Biochemist: The target is a GP-PDE domain-containing protein from Verrucomicrobiota.

Target sequence: MVMLIEAKAKGEDGTAHAALCTPAGLKELAQIVDGIGPNLARVVTWAAAGEAKVTTLVKDAHAVGLVVHPYTIRIDELPKNCPSPDALHGALFREAGADGVFTDFTDVTLAWVRR

Starting minibinder: GAYLDGHVLVMEFESVPESPEDFAAVEAEAEELLARFKRLARRVPPERRAVVVSPDPGGRRRPPPEVYALIHAQLSRALAEV

Computed backbone of the complex, before any changes:
Amino acid sequence: MVMLIEAKAKGEDGTAHAALCTPAGLKELAQIVDGIGPNLARVVTWAAAGEAKVTTLVKDAHAVGLVVHPYTIRIDELPKNCPSPDALHGALFREAGADGVFTDFTDVTLAWVRR
Amino acid sequence: GAYLDGHVLVMEFESVPESPEDFAAVEAEAEELLARFKRLARRVPPERRAVVVSPDPGGRRRPPPEVYALIHAQLSRALAEV
């Protein structure tokens, strides 16, 4: 079973999702789910200069046996300050170590993974 | 369809629900693809495989988060069985 974790957008709901993303929250989730599907923003954020800021979420999830499939790579709507599709794929797959992704652009993602 | 691209397990949906009444069709398509996905997953070592899922190729419909959650749950269950 996989738990979908939305980015913080509202008060109480955003706070509850943040608590789930802590090591303690993930340990509890691992009792009842096999993986998490976090919004991209919980895995990586982007500084104004375009530098990737990778969170510990994937590392912490892996420590308790959870797979991670962030959603959604949209190359026509990159995260704010994200400089390119290549940077986004690199941050998610190489730097954070995601086990997979949801993408609206299969061919682009596969072309990147093949490199 | 469901296929392998090297070590990457791919699920690309052909139908995208545009209303709540169509969620059953997404589940049925996902179940069909998952059977193939599991057979393919057994051919790739877990440490090498990556998963790429495209519920809305081209991003034109933007299905609700519940569609992603349903696919995530079924996908993770299938991987745990492999």

Structural biologist: All structures and binding effects here are predictions, not measurements.

Biochemist: Should Val8Ile be considered a gain-of-binding mutant?

Structural biologist: No, predicted binding is about neutral. Val8, on the binder's second strand, rests against the target's Leu110. The larger isoleucine also reaches Val113 on that helix, but to no clear benefit, so valine stays.

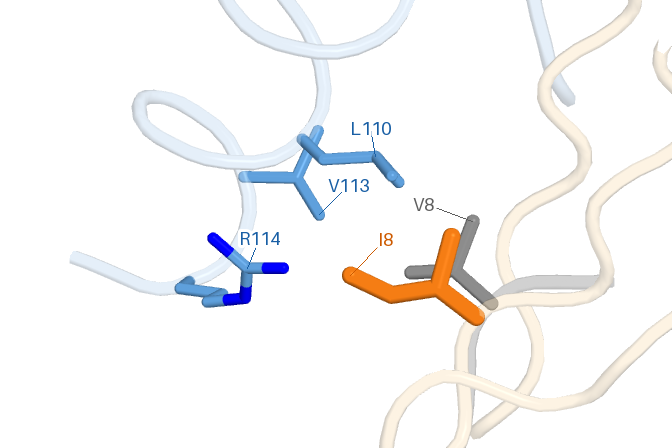
Val8Ile near target Leu110, Val113 and Arg114, with the old side chain gray, the new orange and target residues blue. Dashes in these pictures mark polar contacts in a single prediction; some don't hold up in repeat predictions, and the text doesn't count them.

Biochemist: Is Gly59Asp predicted to strengthen or weaken binding?

Structural biologist: To weaken it greatly. This loop glycine grazes the target's Asp104, and with aspartate no reliable complex emerges. Two neighboring negative charges may repel, or the loop may need glycine's flexibility.

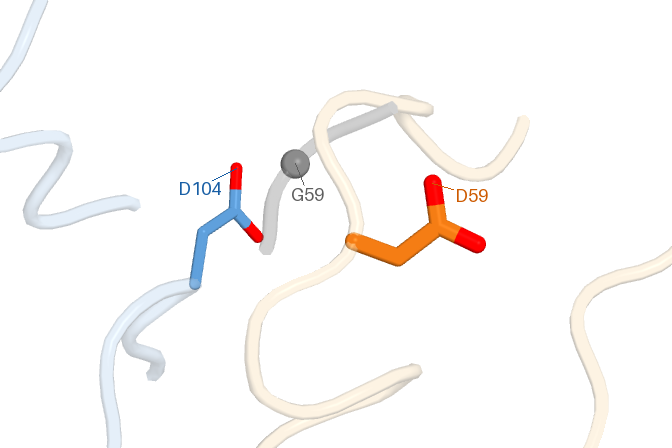
Gly59Asp laid onto the earlier pose, beside target Asp104.

Biochemist: How does Ser54Leu change affinity?

Structural biologist: It probably lowers it sharply. Ser54, on the third strand, hydrogen-bonds to the target's Thr106 and the backbone of Thr103. The mutant has no dependable binding mode, presumably because leucine puts bulk where a small hydroxyl fits and can make neither bond.

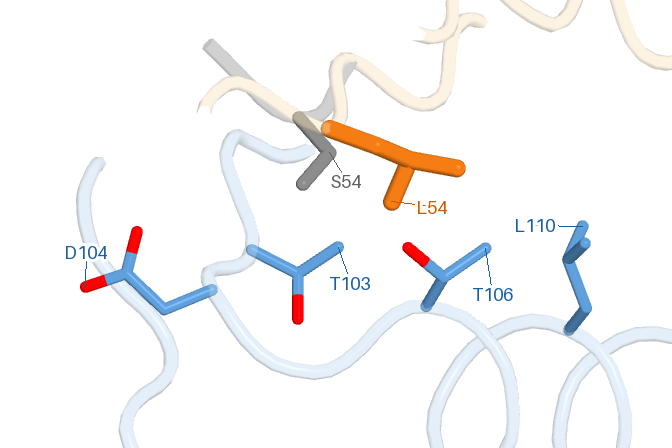
Ser54Leu with target Thr103, Asp104, Thr106 and Leu110.

Biochemist: Is Gly58Val bad news for binding?

Structural biologist: Yes, very bad news in the prediction. Gly58 makes a backbone hydrogen bond with the target's Asp104, whereas valine only brushes that residue. The binder's Arg62 also loses its salt bridge to target Asp76. A branched side chain likely distorts the loop.

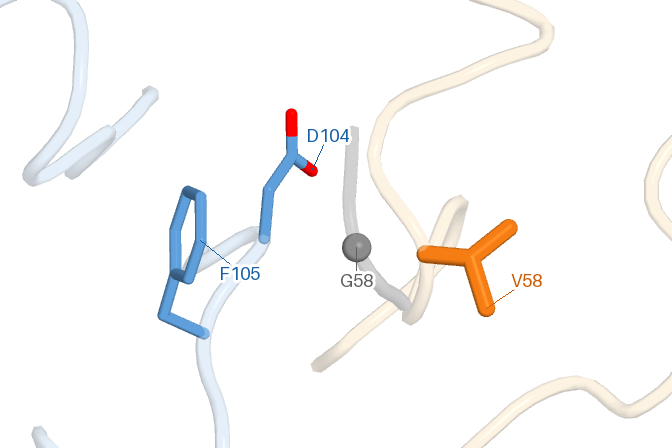
Gly58Val beside target Asp104 and Phe105.

Biochemist: In the model, does Arg62Asp with Pro65Trp tighten or loosen the complex?

Structural biologist: It loosens it. Loop residue Arg62, although close to the target's like-charged Arg74, forms salt bridges with Asp76, Glu77 and Asp104. Aspartate trades these for pairing with Arg74. On the second helix, tryptophan turns proline's faint contact with target Leu4 and Glu6 into packing, and hydrogen-bonds to Glu6. The lost bridges may outweigh that, but the substitutions aren't separated.

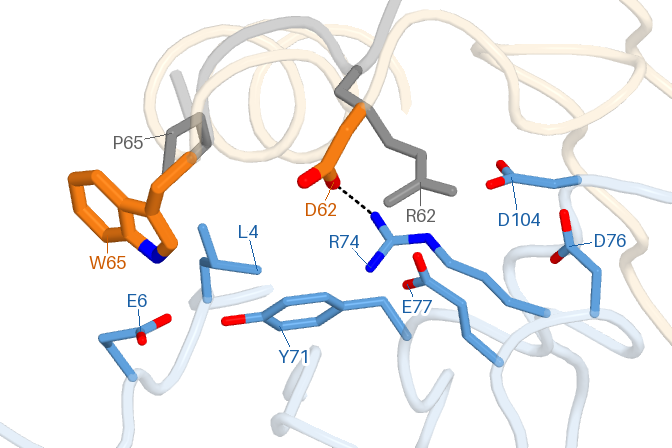
Arg62Asp and Pro65Trp with target Leu4, Glu6, Arg74, Asp76, Glu77 and Asp104.

Biochemist: Does Tyr68Lys count as a gain of binding?

Structural biologist: No, it is a large predicted loss. Tyr68, on the second helix, lies against the target's Phe102. Lysine gives that up and brings a positive charge near target Arg74, both plausible costs. Despite new contacts elsewhere, the binder's Ala69 and His72 also leave Leu4 and Val2, respectively.

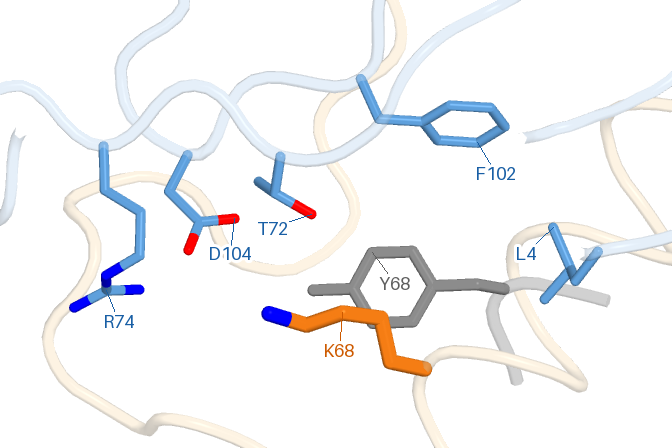
Tyr68Lys with target Leu4, Arg74, Phe102 and Asp104.

Biochemist: Are Pro65Ile and Leu75Met together expected to strengthen or weaken binding?

Structural biologist: Neither; predicted binding stays about the same. Both original helix residues only skim the target. Ile65 now meets its Leu4 and Tyr71, and Met75 its His69, yet the added packing brings no clear gain. Neither is kept.

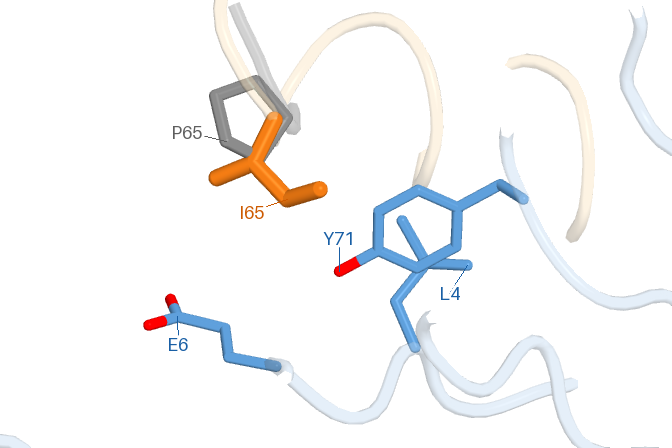
Pro65Ile near target Leu4, Glu6 and Tyr71.

Biochemist: What do Arg49His and Leu79Ile do to affinity?

Structural biologist: They probably lower it. Loop position 49 hardly reaches the target's Asp99 with either side chain. On the second helix, Leu79 grazes target His69, and isoleucine grazes Val67 too. Such small contact changes don't explain the loss.

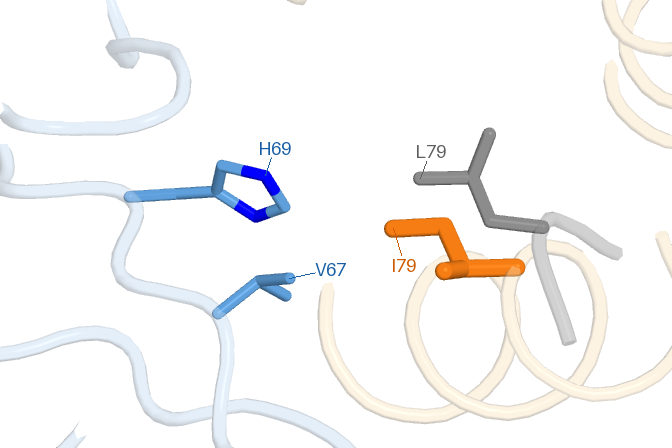
Leu79Ile near target Val67 and His69.

Biochemist: Is Ala50Lys bad news for the binder?

Structural biologist: No, it's good news for predicted binding. On the third strand, alanine scarcely reaches the target's Asp99. Lysine lies along Phe93 and Asp99 and hydrogen-bonds to the Ala98 backbone, so its long hydrocarbon stem and polar tip both seem useful. The binder's Tyr68 also gains contact with Leu4, and His72 bonds to the Ile36 backbone. This becomes the best design so far.

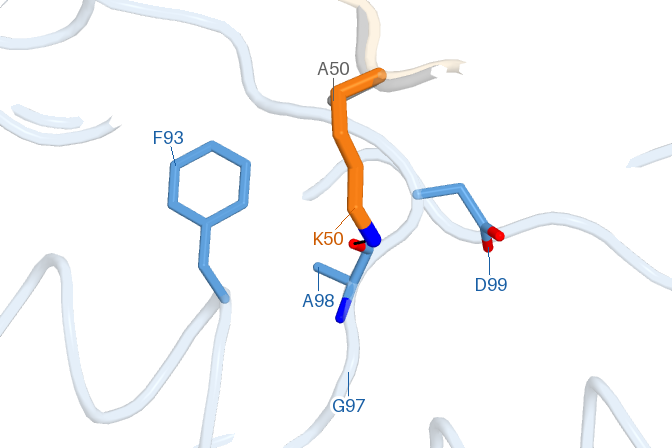
Ala50Lys with target Phe93, Gly97, Ala98 and Asp99.

Biochemist: Does Glu12His tighten or loosen the modelled complex?

Structural biologist: It loosens it greatly. Glu12, on the second strand, both hydrogen-bonds to and leans against the target's Thr106. Histidine keeps only the bond, while the binder's Asp5 loses contact with Leu110 and His72 with Gly37. A rigid ring may fit here less well than a flexible chain.

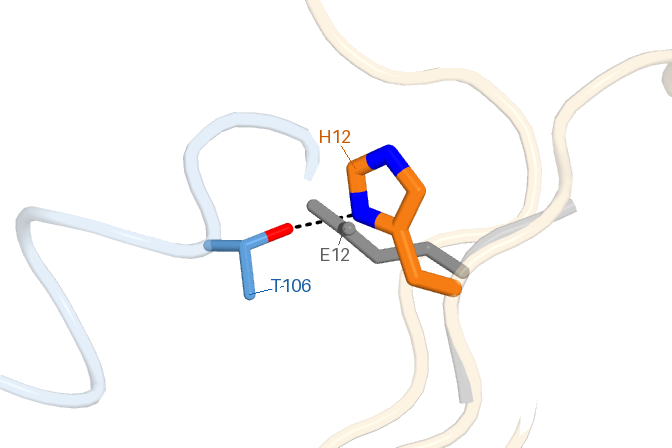
Glu12His beside target Thr106.

Biochemist: Should Tyr68Asp with His72Ile be considered a gain-of-binding mutant?

Structural biologist: No, it loses heavily in the prediction. In the best design so far, Tyr68 contacts the target's Leu4, Tyr71 and Phe102 and hydrogen-bonds to Arg74; aspartate offers only a salt bridge to Arg74. His72, a helical turn away, touches target Val2, Ile36, Gly37, His69 and Phe102, hydrogen-bonding to His69 and the Ile36 backbone. Isoleucine sits against Leu4, Tyr71 and Phe102 but cannot make those bonds. Losing either ring could be responsible.

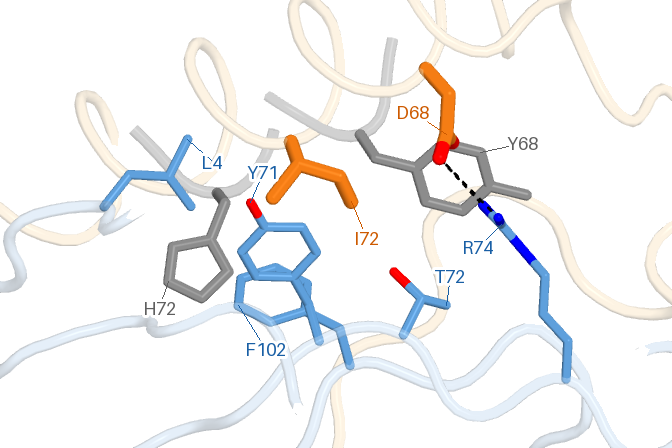
Tyr68Asp and His72Ile, with the old binder laid onto the new pose, near target Leu4, Tyr71, Arg74 and Phe102.

Biochemist: Is Ala73Gly predicted to strengthen or weaken binding?

Structural biologist: Neither, to any clear degree. This helix alanine just brushes the target's Met1 and Val2; glycine brushes only Val2, and the binder's Ala80 picks up Asp34. The methyl group seems to matter little, and alanine stays.

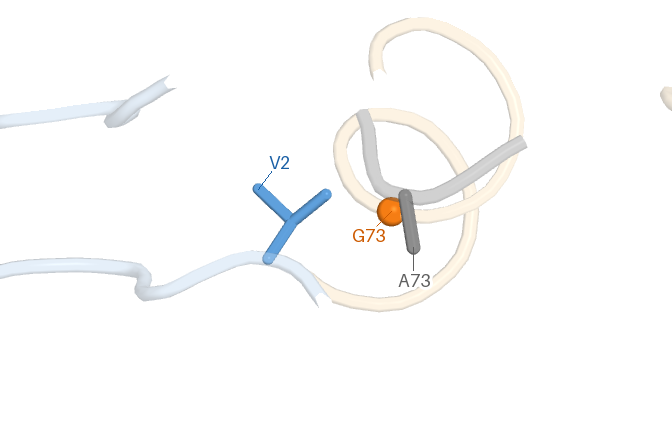
Ala73Gly beside target Val2.

Biochemist: How does Val10Ser with Glu12Gln change affinity?

Structural biologist: It probably lowers it drastically. These second-strand residues normally meet the target's Leu110 and Thr106, respectively, but the mutant cannot be placed with confidence. Serine is a poor partner for a hydrophobic leucine, which may be the cause, though glutamine could contribute.

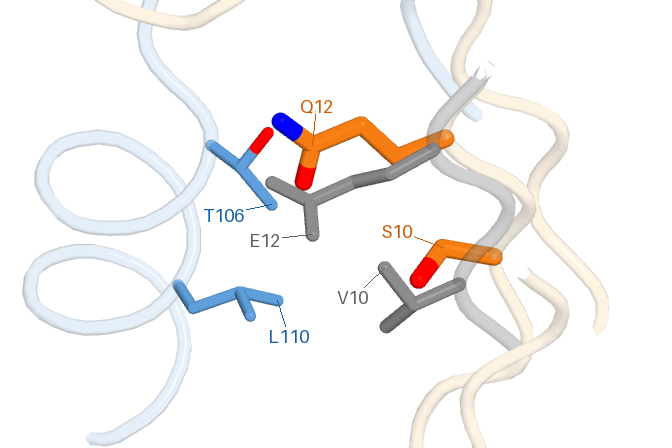
Val10Ser and Glu12Gln laid onto the earlier pose, near target Thr106 and Leu110.

Biochemist: Are Tyr3Arg and Ile71Lys bad news together?

Structural biologist: Yes, predicted binding falls. Tyr3, on the first strand, covers the target's Leu110, and Ile71, on the second helix, meets Phe102. Their charged replacements make only glancing contact. New hydrogen bonds from the binder's Tyr68 and His72 apparently don't make up for the lost hydrophobic packing.

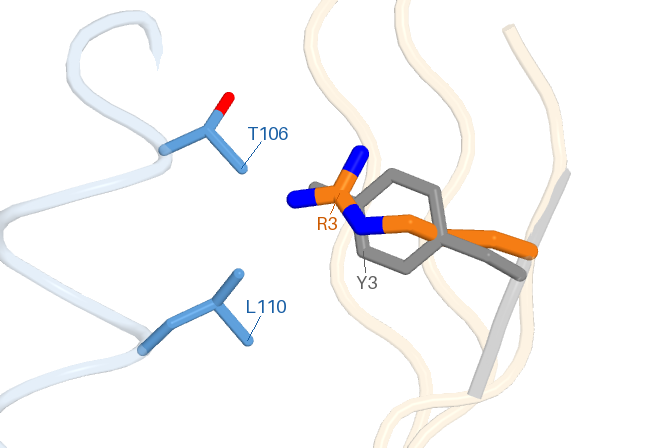
Tyr3Arg near target Thr106 and Leu110.

Biochemist: In the model, do Tyr68Met and Ala69Ile tighten or loosen the complex?

Structural biologist: They loosen it. Methionine keeps tyrosine's contacts with target Tyr71 and Phe102, but loses Leu4 and the hydrogen bond to Arg74. Next along the helix, Ala69 rests on Leu4, whereas isoleucine finds no consistent partner. The binder's His72 also lets go of target His69. Hydrophobicity alone seems insufficient here.

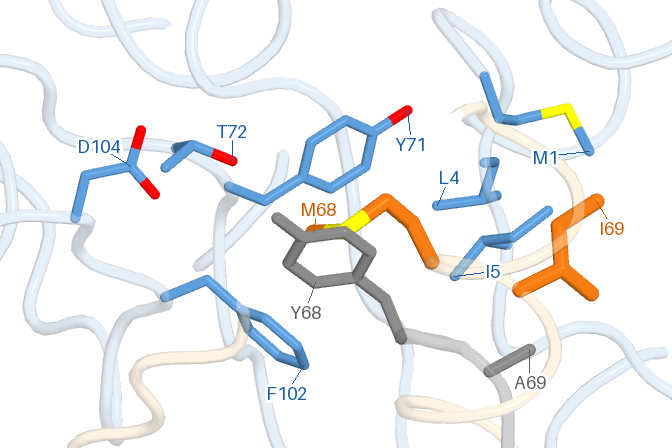
Tyr68Met and Ala69Ile with target Leu4, Tyr71, Phe102 and Asp104.

Biochemist: Is Val52Leu with Ser76Ile a gain-of-binding mutant?

Structural biologist: Yes, it is predicted to gain binding. On the third strand, leucine keeps valine's partners, target Thr109 and Leu110, perhaps filling the space better. On the second helix, Ser76 touches Val2, while isoleucine lies against Asp34 and Gly35. The binder's Asp5 and Lys50 add packing with Arg114 and Val113, respectively, though Ile71 leaves Phe102 and His72 loses its bond to Ile36. The credit can't be divided, and both substitutions enter the best design so far.

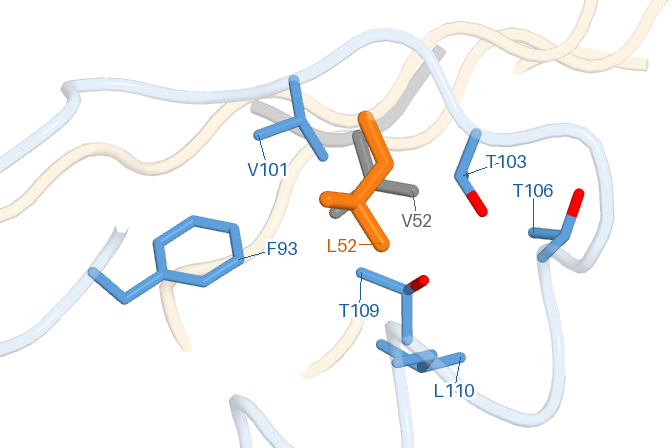
Val52Leu with target Phe93, Val101, Thr109 and Leu110.

Biochemist: Are Glu12Arg and Phe37Ile predicted to strengthen or weaken binding?

Structural biologist: To strengthen it. By now Glu12 only hydrogen-bonds to the target's Thr106. Arginine keeps that bond and restores the packing, which suggests that a long, flexible chain matters more than negative charge. Position 37, on the first helix, has no lasting target contact either way, but could act through the binder's fold. Although Arg62 loses its bridge to target Asp76, this is the best design so far, and both substitutions stay.

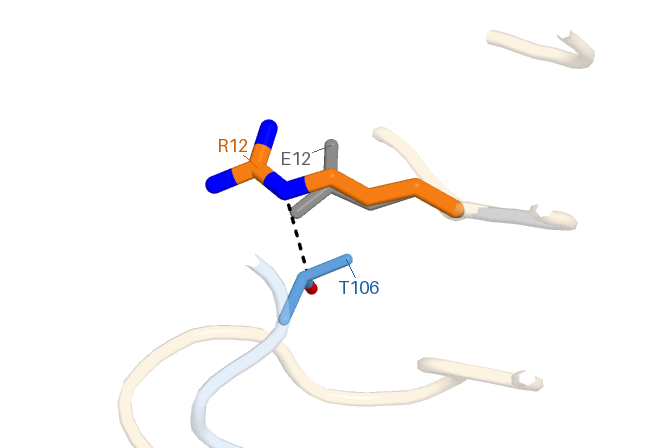
Glu12Arg beside target Thr106.

Biochemist: How does Val53Glu change affinity?

Structural biologist: It probably lowers it severely. Val53 pairs the third strand's backbone with target Val101 and Thr103, while its side chain meets Phe102. The mutant yields no trustworthy complex, likely because burying a charge against that ring disrupts the pairing.

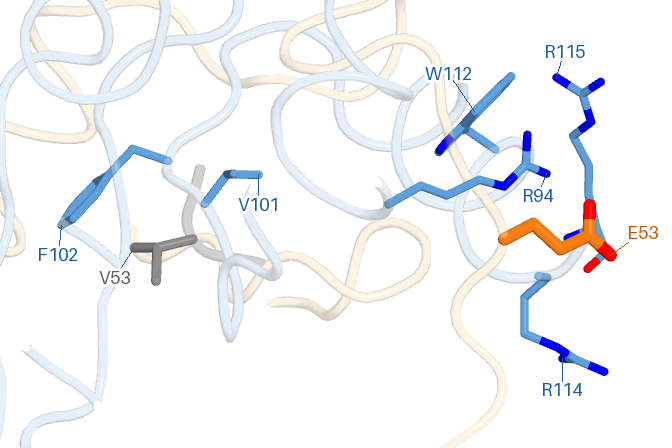
Val53Glu laid onto the earlier pose, with target Val101, Phe102 and Trp112.

Biochemist: Is Val51Thr bad news for binding?

Structural biologist: Yes, very bad news in the model. Val51 continues the strand pairing through backbone bonds to target Asp99 and Val101. Threonine is similar in shape and could make the same bonds, yet no convincing complex forms. The contacts don't explain this; its hydroxyl may dislike burial.

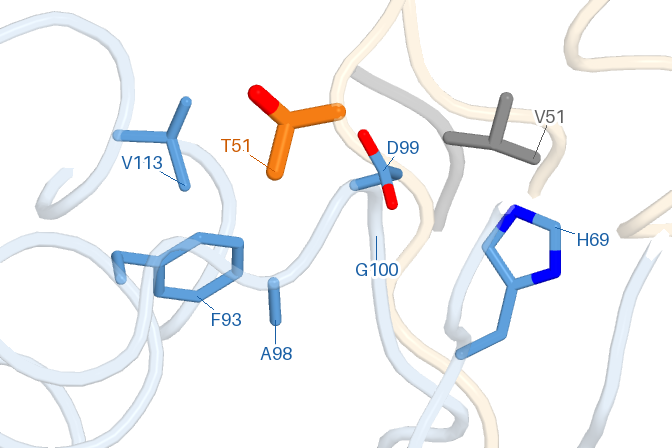
Val51Thr laid onto the earlier pose, with target His69, Phe93, Asp99 and Gly100.

Biochemist: Which design is best overall?

Structural biologist: The one carrying Glu12Arg, Phe37Ile, Ala50Lys, Val52Leu and Ser76Ile. It is predicted to bind far better than the starting design, with a confidently modelled interface.

Final sequence: GAYLDGHVLVMRFESVPESPEDFAAVEAEAEELLARIKRLARRVPPERRKVLVSPDPGGRRRPPPEVYALIHAQLIRALAEV

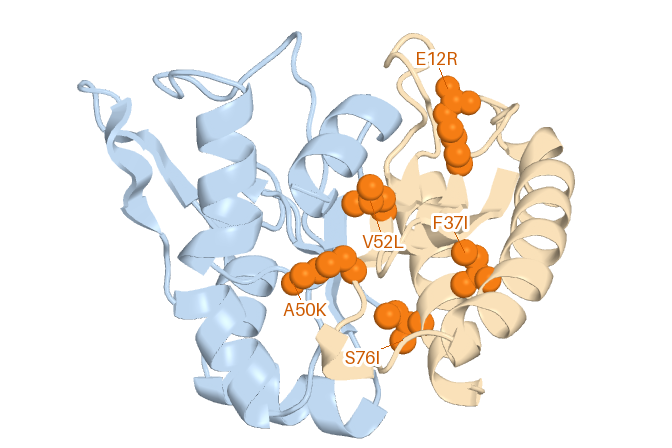
The whole final complex, with the target pale blue, the binder pale orange and changed side chains as orange spheres.

Biochemist: What does this target want from a binder?

Structural biologist: The predictions favor a strand paired with the target's Asp99 to Thr103, with valines at binder positions 51 and 53, a small hydroxyl at 54, and lysine at 50 reaching Phe93 and Ala98. The following loop does best with glycines at 58 and 59 beside Asp104, and probably Arg62 facing Glu77.

Against the target helix bearing Leu110, they favor hydrophobic residues at binder positions 8, 10 and 52, with Asp5 pairing with Arg114 and a long polar chain at 12 meeting Thr106. The binder's second helix does best with Tyr68 and His72 against Phe102, a small Ala69 against Leu4, and probably isoleucine at 76.

They disfavor polar or charged replacements for the central strand's valines, bulk at 54, side chains at 58 and 59, histidine at 12, and losing the ring at 68. Extra contacts alone don't guarantee better predicted binding.